Side-chain swaps in a minibinder against a CopG domain protein

The target was a ribbon-helix-helix CopG domain-containing protein from Gammaproteobacteria: MATAENLVRKQIMLSTDNIEKLDKLSKQRGTSAAEIVRLSIESYDPDSADIEENELLELVSERLKEAIKETASTRRRLNKALKTLASQETK

The starting binder was a helical protein of 93 residues: SSKRSLTEIGIEIIEILEIMEDNPDDLEIVAEAVEEAGELIEEYEEVIKEALEEGEGDEEKERLMRLVLIQLEEFKRQLERLAEVLYELRRAA

Structure prediction before any mutation:
């Protein structure tokens, strides 16, 4: 919980997406946009980069699994074409 | 001034995989992508191995990094086999 007794005014520029999200959260929780900002700052986790890297690694892993399968399929398809082409050239 | 991150290289790997996936019948595009993927795999493996040696990240990150290493080695083998067929096809054409 933020300490309301020590509030200091600070002007900060926010994107339109930021404002839309603040308005949505404010309505959902029945609290002010300022309180949403304070809660967000208090909950900010500087280790969130690790979370993003874990999500990226998981995505790379899933894509590699598909790529291994698709590469093997493509190799088989092209090898058939190679056999056909080689048969034409030797004749 | 230093090494590219797991995120930077990982994004490029995903992008090259998309190029291969989207252009499966364009032999020139696929051949170029296979060569670039090989270079990215070597770089990604190096960065991942270094991160594992330094003990960065939690247990889940380490698990994912080790899984990706295994998959990169298998993918490298598949790319080598594909490259052989591509080389022969381009000579025959």

The site was a helical stretch of the target from Asp50 to Leu85, acidic at its beginning, richer in arginine further along, and lined with aliphatic side chains. The binder lay against it mainly through its first and third helices. All structures and outcomes here were computed, and no affinity was measured. Each trial was made on the parent sequence, meaning the best design up to that point.

Trial 1. In the variant with methionine in place of Leu17, glutamine in place of Glu18, histidine in place of Tyr44 and glycine in place of Met65, the binder's predicted hold was essentially unchanged, and the parent stayed. The binder sat differently, however. Position 17 moved from target Arg63 and Ala67 to Thr71, Thr74 and Arg75, and position 18 lost its salt bridge to Arg63. His44 and Gly65 made no lasting contact.

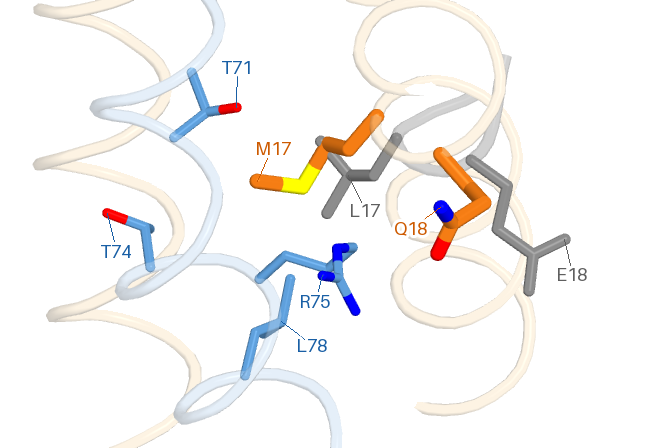
Binder Met17 and Gln18 near target Thr71, Thr74 and Arg75, with the parent overlaid on the new pose (old side chains gray, new ones orange, target residues blue). These views use one predicted model apiece and draw its polar contacts as dashes; some don't hold up in repeat predictions, and the text doesn't count them.

Trial 2. With phenylalanine in place of Leu6 and arginine in place of Lys61, predicted binding was weaker than for the parent sequence. Lys61 had formed a salt bridge with target Glu53. Arginine kept the charge, but in an altered pose it paired with Glu89 at the far end of the target, where Phe6 also grazed Leu85. Both swaps were dropped.

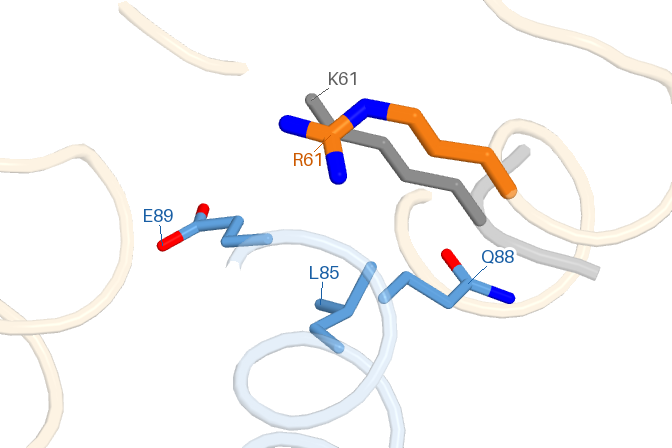
Arginine in place of binder Lys61 near target Leu85 and Glu89, with the parent overlaid on the new pose.

Trial 3. Isoleucine in place of Glu21, asparagine in place of Gln71, aspartate in place of Leu72 and glutamate in place of Leu79 were predicted to make a far poorer binder, and were discarded. No reliable pose emerged. In the parent, Glu21 had paired with target Arg63, Gln71 had hydrogen-bonded to Ser61, and Leu72 had rested on Leu64. Burying a carboxylate against leucine is costly, so Asp72 was one plausible cause among several.

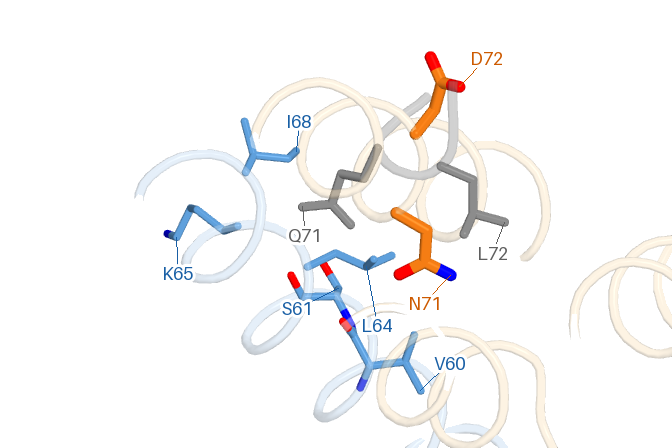
Binder Asn71 and Asp72 overlaid on the parent's pose near target Ser61, Leu64 and Ile68.

Trial 4. After aspartate was put in place of both Leu27 and Glu88, the binder was expected to bind as before, and the parent was retained. Asp27 only brushed target Leu78, which the leucine had pressed against, while Asp88 still lay on Leu82. Neither longer side chain seemed essential.

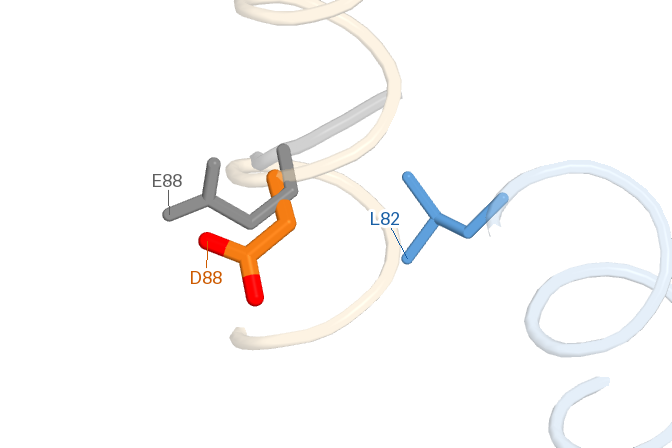
Aspartate in place of binder Glu88 beside target Leu82, with the parent overlaid on the new pose.

Trial 5. In the variant with arginine in place of Thr7 and glutamate in place of Asp58, the predicted hold was stronger, and this became the parent sequence. Arg7 lay on target Leu56, as threonine had, while Glu58 lost a faint contact with Asn54. Binder Glu21 now approached the like-charged target Glu70. These contacts did not explain the gain, although arginine's positive charge may have suited the acidic end of the site.

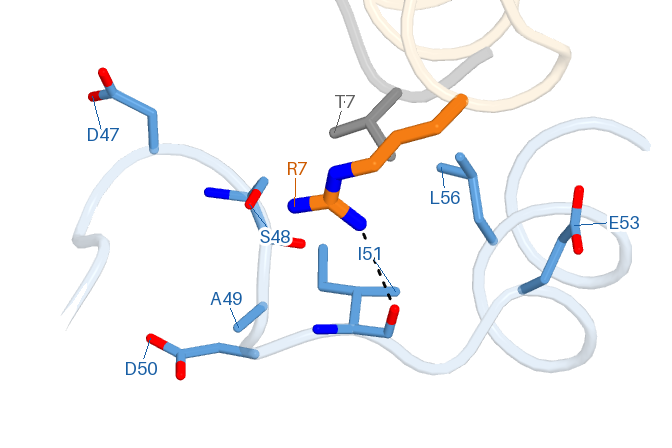
Arginine in place of binder Thr7 near target Asp47, Asp50, Glu53 and Leu56.

Trial 6. With phenylalanine in place of Leu17, tyrosine in place of Lys61, asparagine in place of Gln71 and aspartate in place of Glu74, predicted binding was much weaker, and the swaps were rejected. The complex could not be modelled reliably. The old side chains had engaged target Arg63 and Ala67, Glu53, Ser61 and Leu64, and Ile68, respectively. As in trial 3, the shorter amide at 71 may have fallen short of Ser61, but it was not tested alone.

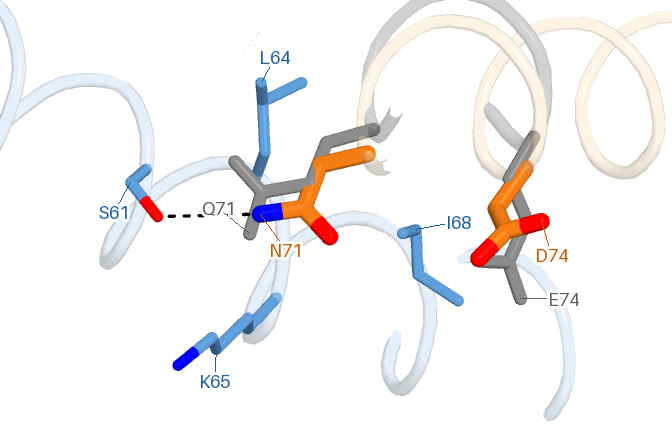
Binder Asn71 and Asp74 with target Ser61, Leu64 and Ile68.

Trial 7. Valine in place of Lys61 and tyrosine in place of Phe75 gave a binder predicted to be on par with the parent, which was kept. Val61 exchanged the salt bridge to target Glu53 for contact with Asn54, suggesting that the ion pair was dispensable. Tyr75 covered Leu64, Ala67 and Ile68 as phenylalanine had, so there appeared to be room for its hydroxyl.

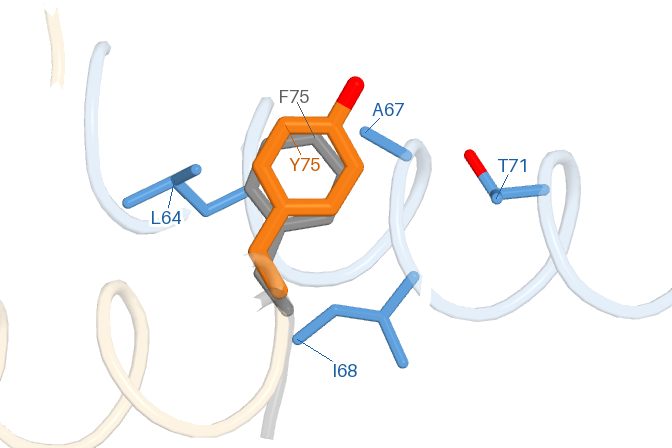
Tyrosine in place of binder Phe75 among target Leu64, Ala67, Ile68 and Thr71.

Trial 8. After tyrosine was put in place of Ile14 and aspartate in place of Glu18, the binder was predicted to bind more loosely, and neither swap was kept. Asp18 preserved the salt bridge to target Arg63. Tyr14 stayed on Leu59 but left Val60 for Arg63, and binder Ile11 lost touch with Leu56. The ring may have fitted this aliphatic patch less well than isoleucine.

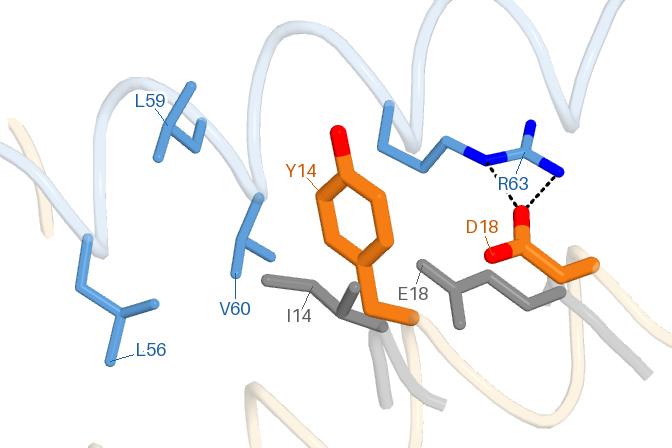
Binder Tyr14 and Asp18 with target Leu59, Val60 and Arg63.

Trial 9. In the variant with asparagine in place of Arg81 and methionine in place of Glu88, the predicted hold was about the same, and the parent stood. The new residues met the same target partners as the old, Arg75 and Leu82 respectively. A more hydrophobic side chain at 88 brought no evident benefit.

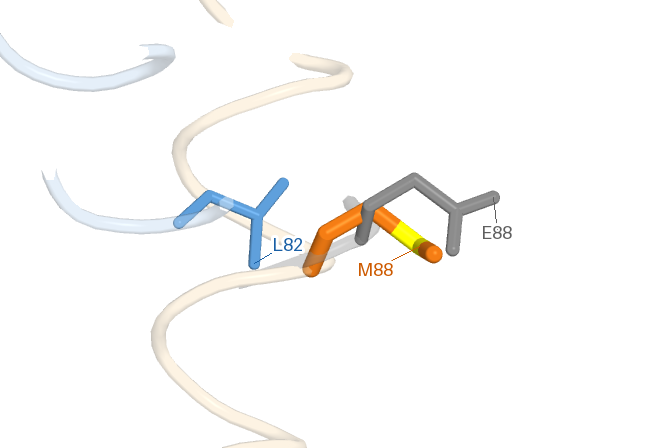
Methionine in place of binder Glu88 beside target Leu82.

Trial 10. With methionine in place of Gln71 and phenylalanine in place of Leu86, predicted binding was weaker, and both were set aside. Gln71 had hydrogen-bonded to target Ser61, including its backbone. Methionine, similar in length but lacking the amide, merely lay against Leu64 and Lys65, and binder Val68 shifted from Ser61 to Leu57. Since Phe86 stayed on Leu78, the lost hydrogen bonds were the likelier cause.

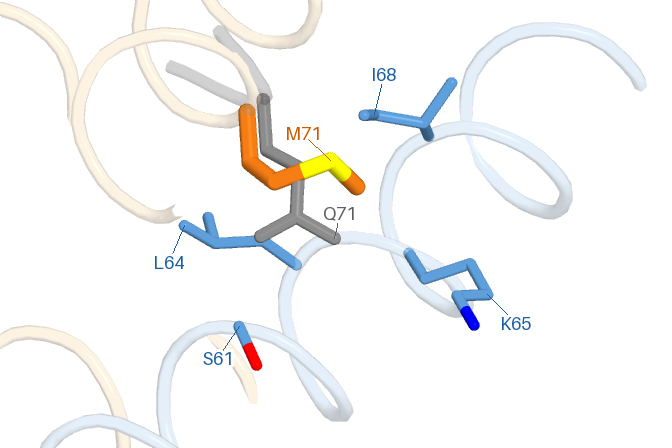
Methionine in place of binder Gln71 near target Ser61, Leu64 and Lys65.

Trial 11. Methionine in place of Ile11, glutamate in place of Val68, isoleucine in place of Leu72 and phenylalanine in place of Leu89 were predicted to make a poorer binder, and were not retained. The binder lay roughly end for end. Position 11 moved from target Leu56 to Leu82, and position 89 from Leu78 and Leu82 to the region of Val60. Ile72 made no lasting contact, and position 68 left Ser61 for Ala81, perhaps because glutamate fitted poorly where valine had sat.

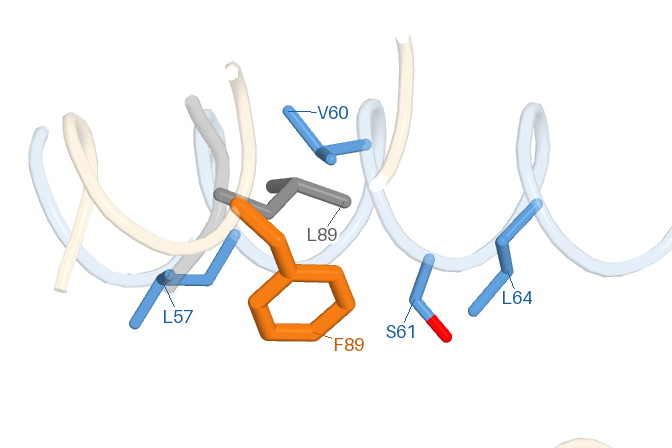
Phenylalanine in place of binder Leu89 against target Leu57, Val60, Ser61 and Leu64, with the parent overlaid on the new pose.

Trial 12. After glutamine was put in place of Lys61, valine in place of Leu64, isoleucine in place of Val68 and alanine in place of Glu88, the binder was expected to bind far more loosely, and the parent stayed. Again it turned around, carrying positions 61, 64 and 68 from target residues 53 to 61 over to residues 78 to 88. Binder Leu64 had spanned target Asn54, Leu57 and Glu58, and valine may have been too short to do so.

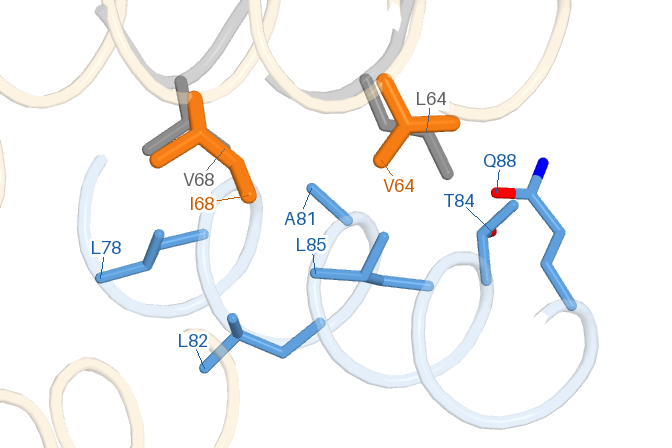
Binder Val64 and Ile68 near target Leu78, Ala81 and Leu85, with the parent overlaid on the new pose.

Trial 13. In the variant with glutamate in place of Arg7 and lysine in place of Leu27, the predicted hold was much weaker, and both swaps were discarded. No dependable pose was found. The old residues had rested on target Leu56 and Leu78. Glutamate would face the acidic end of the site, and lysine would lie toward Arg77, so repulsion at either place was plausible.

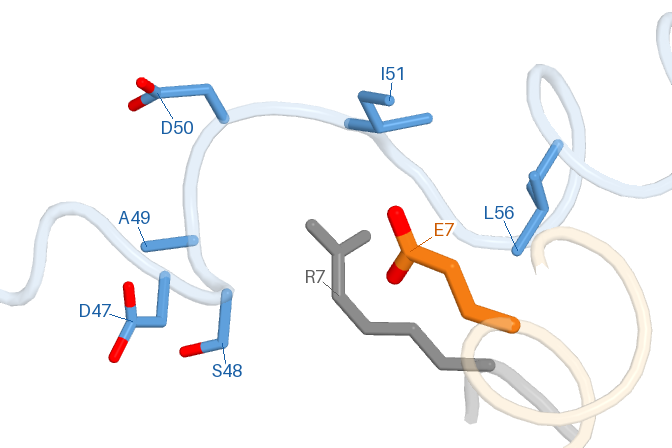
Glutamate in place of binder Arg7, overlaid on the parent's pose near target Asp47, Asp50 and Leu56.

Trial 14. With threonine in place of Met20 and tyrosine in place of Leu64, predicted binding was weaker, and the parent was kept. Thr20 lost a glancing contact with target Thr71. Tyr64 retained Leu57 and Glu58 but not Asn54, and binder Ile11 came away from Leu56. Together with trial 12, this hinted that leucine's size and shape suited position 64.

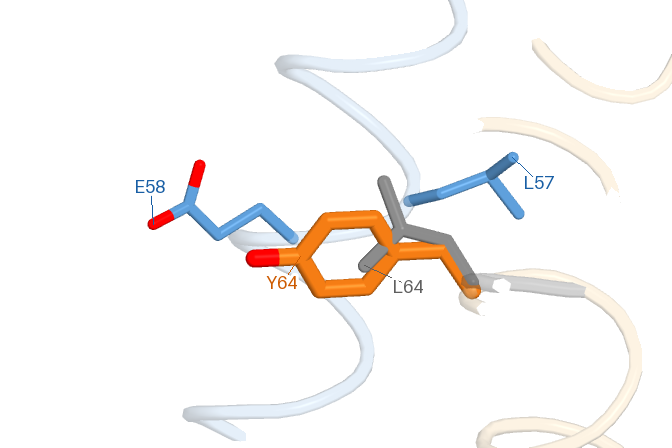
Tyrosine in place of binder Leu64 against target Leu57 and Glu58, with the parent overlaid on the new pose.

Trial 15. Valine in place of Ile14, tyrosine in place of Leu82 and methionine in place of both Val68 and Leu86 were predicted to make a far poorer binder, and were dropped. Val14 and Met68 reached additional target residues, and Tyr82 traded Arg75 for Thr74 and Leu78. However, Met86 hardly met Leu78, and binder Gln71 lost its contact with target Leu64. Bulk at 68 and 82 may have disturbed the seating of the third helix.

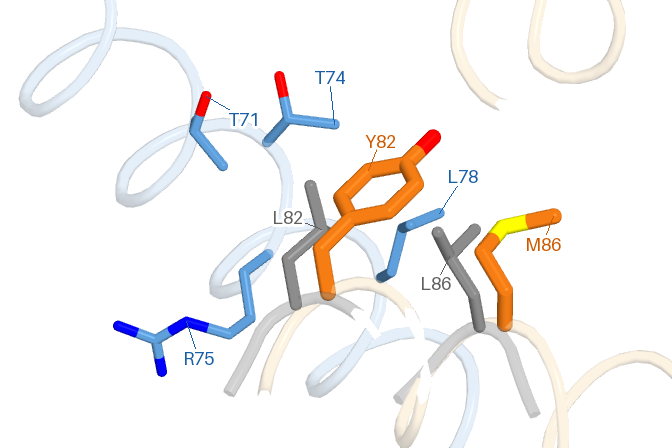
Binder Tyr82 and Met86 with target Thr71, Thr74, Arg75 and Leu78.

Trial 16. After methionine was put in place of Lys61 and glutamine in place of Arg81, the binder was predicted to bind as before, and the parent remained. Met61 lay along target Glu53, Asn54 and Leu57, and Gln81 added a hydrogen bond to Arg75. These contacts may have offset the missing salt bridge to Glu53, which again appeared optional.

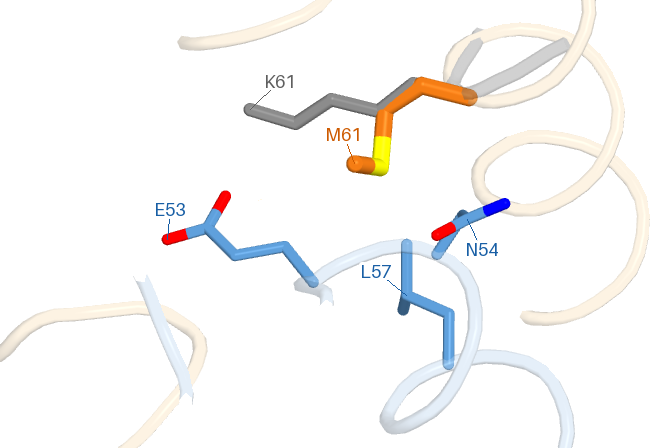
Methionine in place of binder Lys61 beside target Glu53, Asn54 and Leu57.

Trial 17. In the variant with histidine in place of Leu6 and valine in place of Arg7, the predicted hold was much weaker, and neither swap was kept. The binder shifted, bringing His6 against target Glu53 and Leu57, and Val7 against Glu53 as well as Leu56. As in trial 13, a positive charge near the acidic patch had been removed, though His6 could also have been responsible.

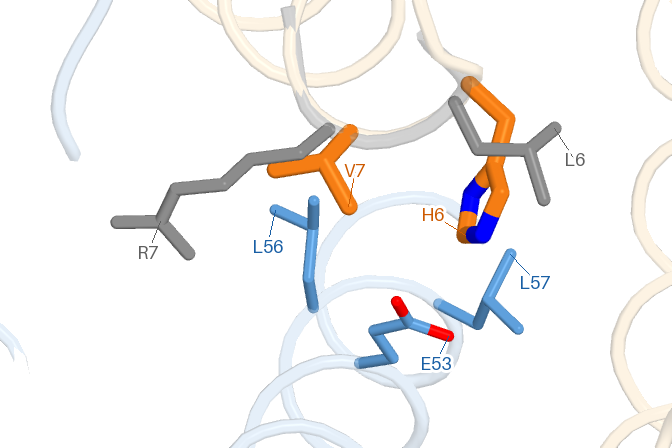
Binder His6 and Val7 near target Glu53, Leu56 and Leu57, with the parent overlaid on the new pose.

Trial 18. With methionine in place of Leu17, arginine in place of Glu21, asparagine in place of Asp25 and tyrosine in place of Phe75, predicted binding was stronger, and the variant became the parent sequence. Where Glu21 had faced the like-charged target Glu70, Arg21 formed salt bridges with Glu66 and Glu70, despite lying close to Arg63. Met17 added Leu64 to its contacts, Asn25 hydrogen-bonded to Arg77, and Tyr75 kept the ring's former partners. The charge reversal was an attractive explanation, but no variant isolated it.

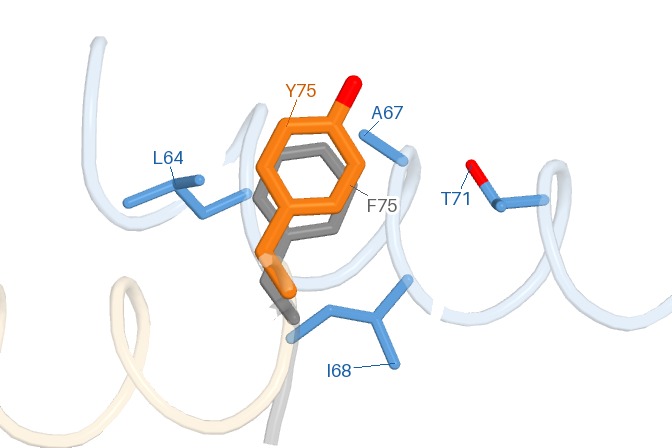
Tyrosine in place of binder Phe75 against target Leu64, Ala67, Ile68 and Thr71.

Trial 19. Glutamate in place of Pro24, tryptophan in place of Tyr75, valine in place of Leu86 and arginine in place of Glu88 gave a binder expected to be on par with the parent, which was retained. Glu24 replaced a backbone hydrogen bond to target Arg77 with a salt bridge, Trp75 added a hydrogen bond to Thr71, and Arg88 stayed on Leu82. Meanwhile Val86 only skimmed Leu78, Ile11 left Leu56, and Arg7 lost a salt bridge that it made with Glu52 in the parent. Gains and losses may have cancelled.

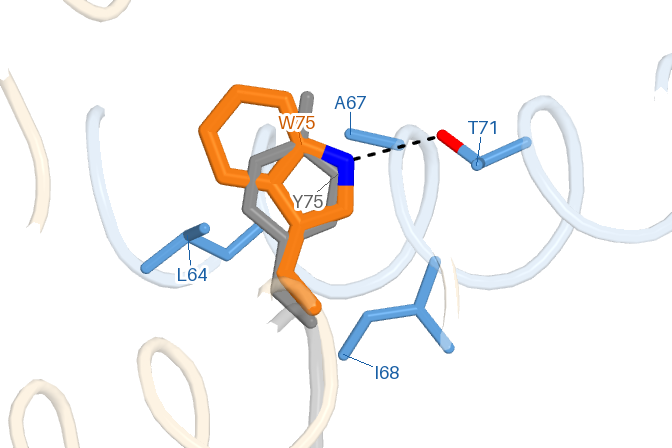
Tryptophan in place of binder Tyr75 among target Leu64, Ala67, Ile68 and Thr71.

The best design overall came from trial 18 and was predicted to bind far better than the starting binder, with a confidently modelled interface. It carried Arg7, Met17, Arg21, Asn25, Glu58 and Tyr75: SSKRSLREIGIEIIEIMEIMRDNPNDLEIVAEAVEEAGELIEEYEEVIKEALEEGEGEEEKERLMRLVLIQLEEYKRQLERLAEVLYELRRAA

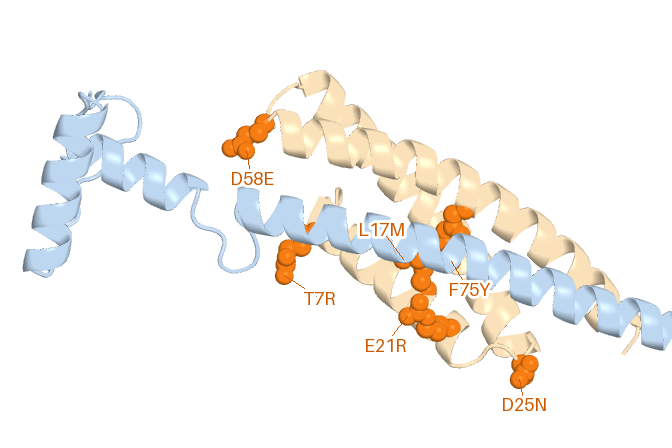
The final complex, with the target pale blue, the binder pale orange and side chains that differ from the start as orange spheres.

Because swaps always came in groups, the preferences at single positions remained inferences. The predictions favored a closely fitted, largely aliphatic face on the binder: Ile11 and Ile14 against target Leu56, Leu59 and Val60; Met17, Leu64, Val68 and Leu72 along target Leu57 to Ala67; and Leu82, Val85 and Leu89 along target Thr71 to Leu82. An aromatic ring suited binder position 75, where phenylalanine, tyrosine and tryptophan all covered target Leu64, Ala67 and Ile68.

Among polar residues, the predictions favored binder Gln71 for its hydrogen bonds to target Ser61, arginine at 7 near Glu52, arginine at 21 near Glu66 and Glu70, and an acid at 18 opposite Arg63. Binder positions 61, 81 and 88 accepted several kinds of side chain. The changes to avoid, on these predictions, were removing the charge at 7, replacing the glutamine at 71, placing acids at 68 or 72, and introducing aromatic bulk at 14, 64 or 82.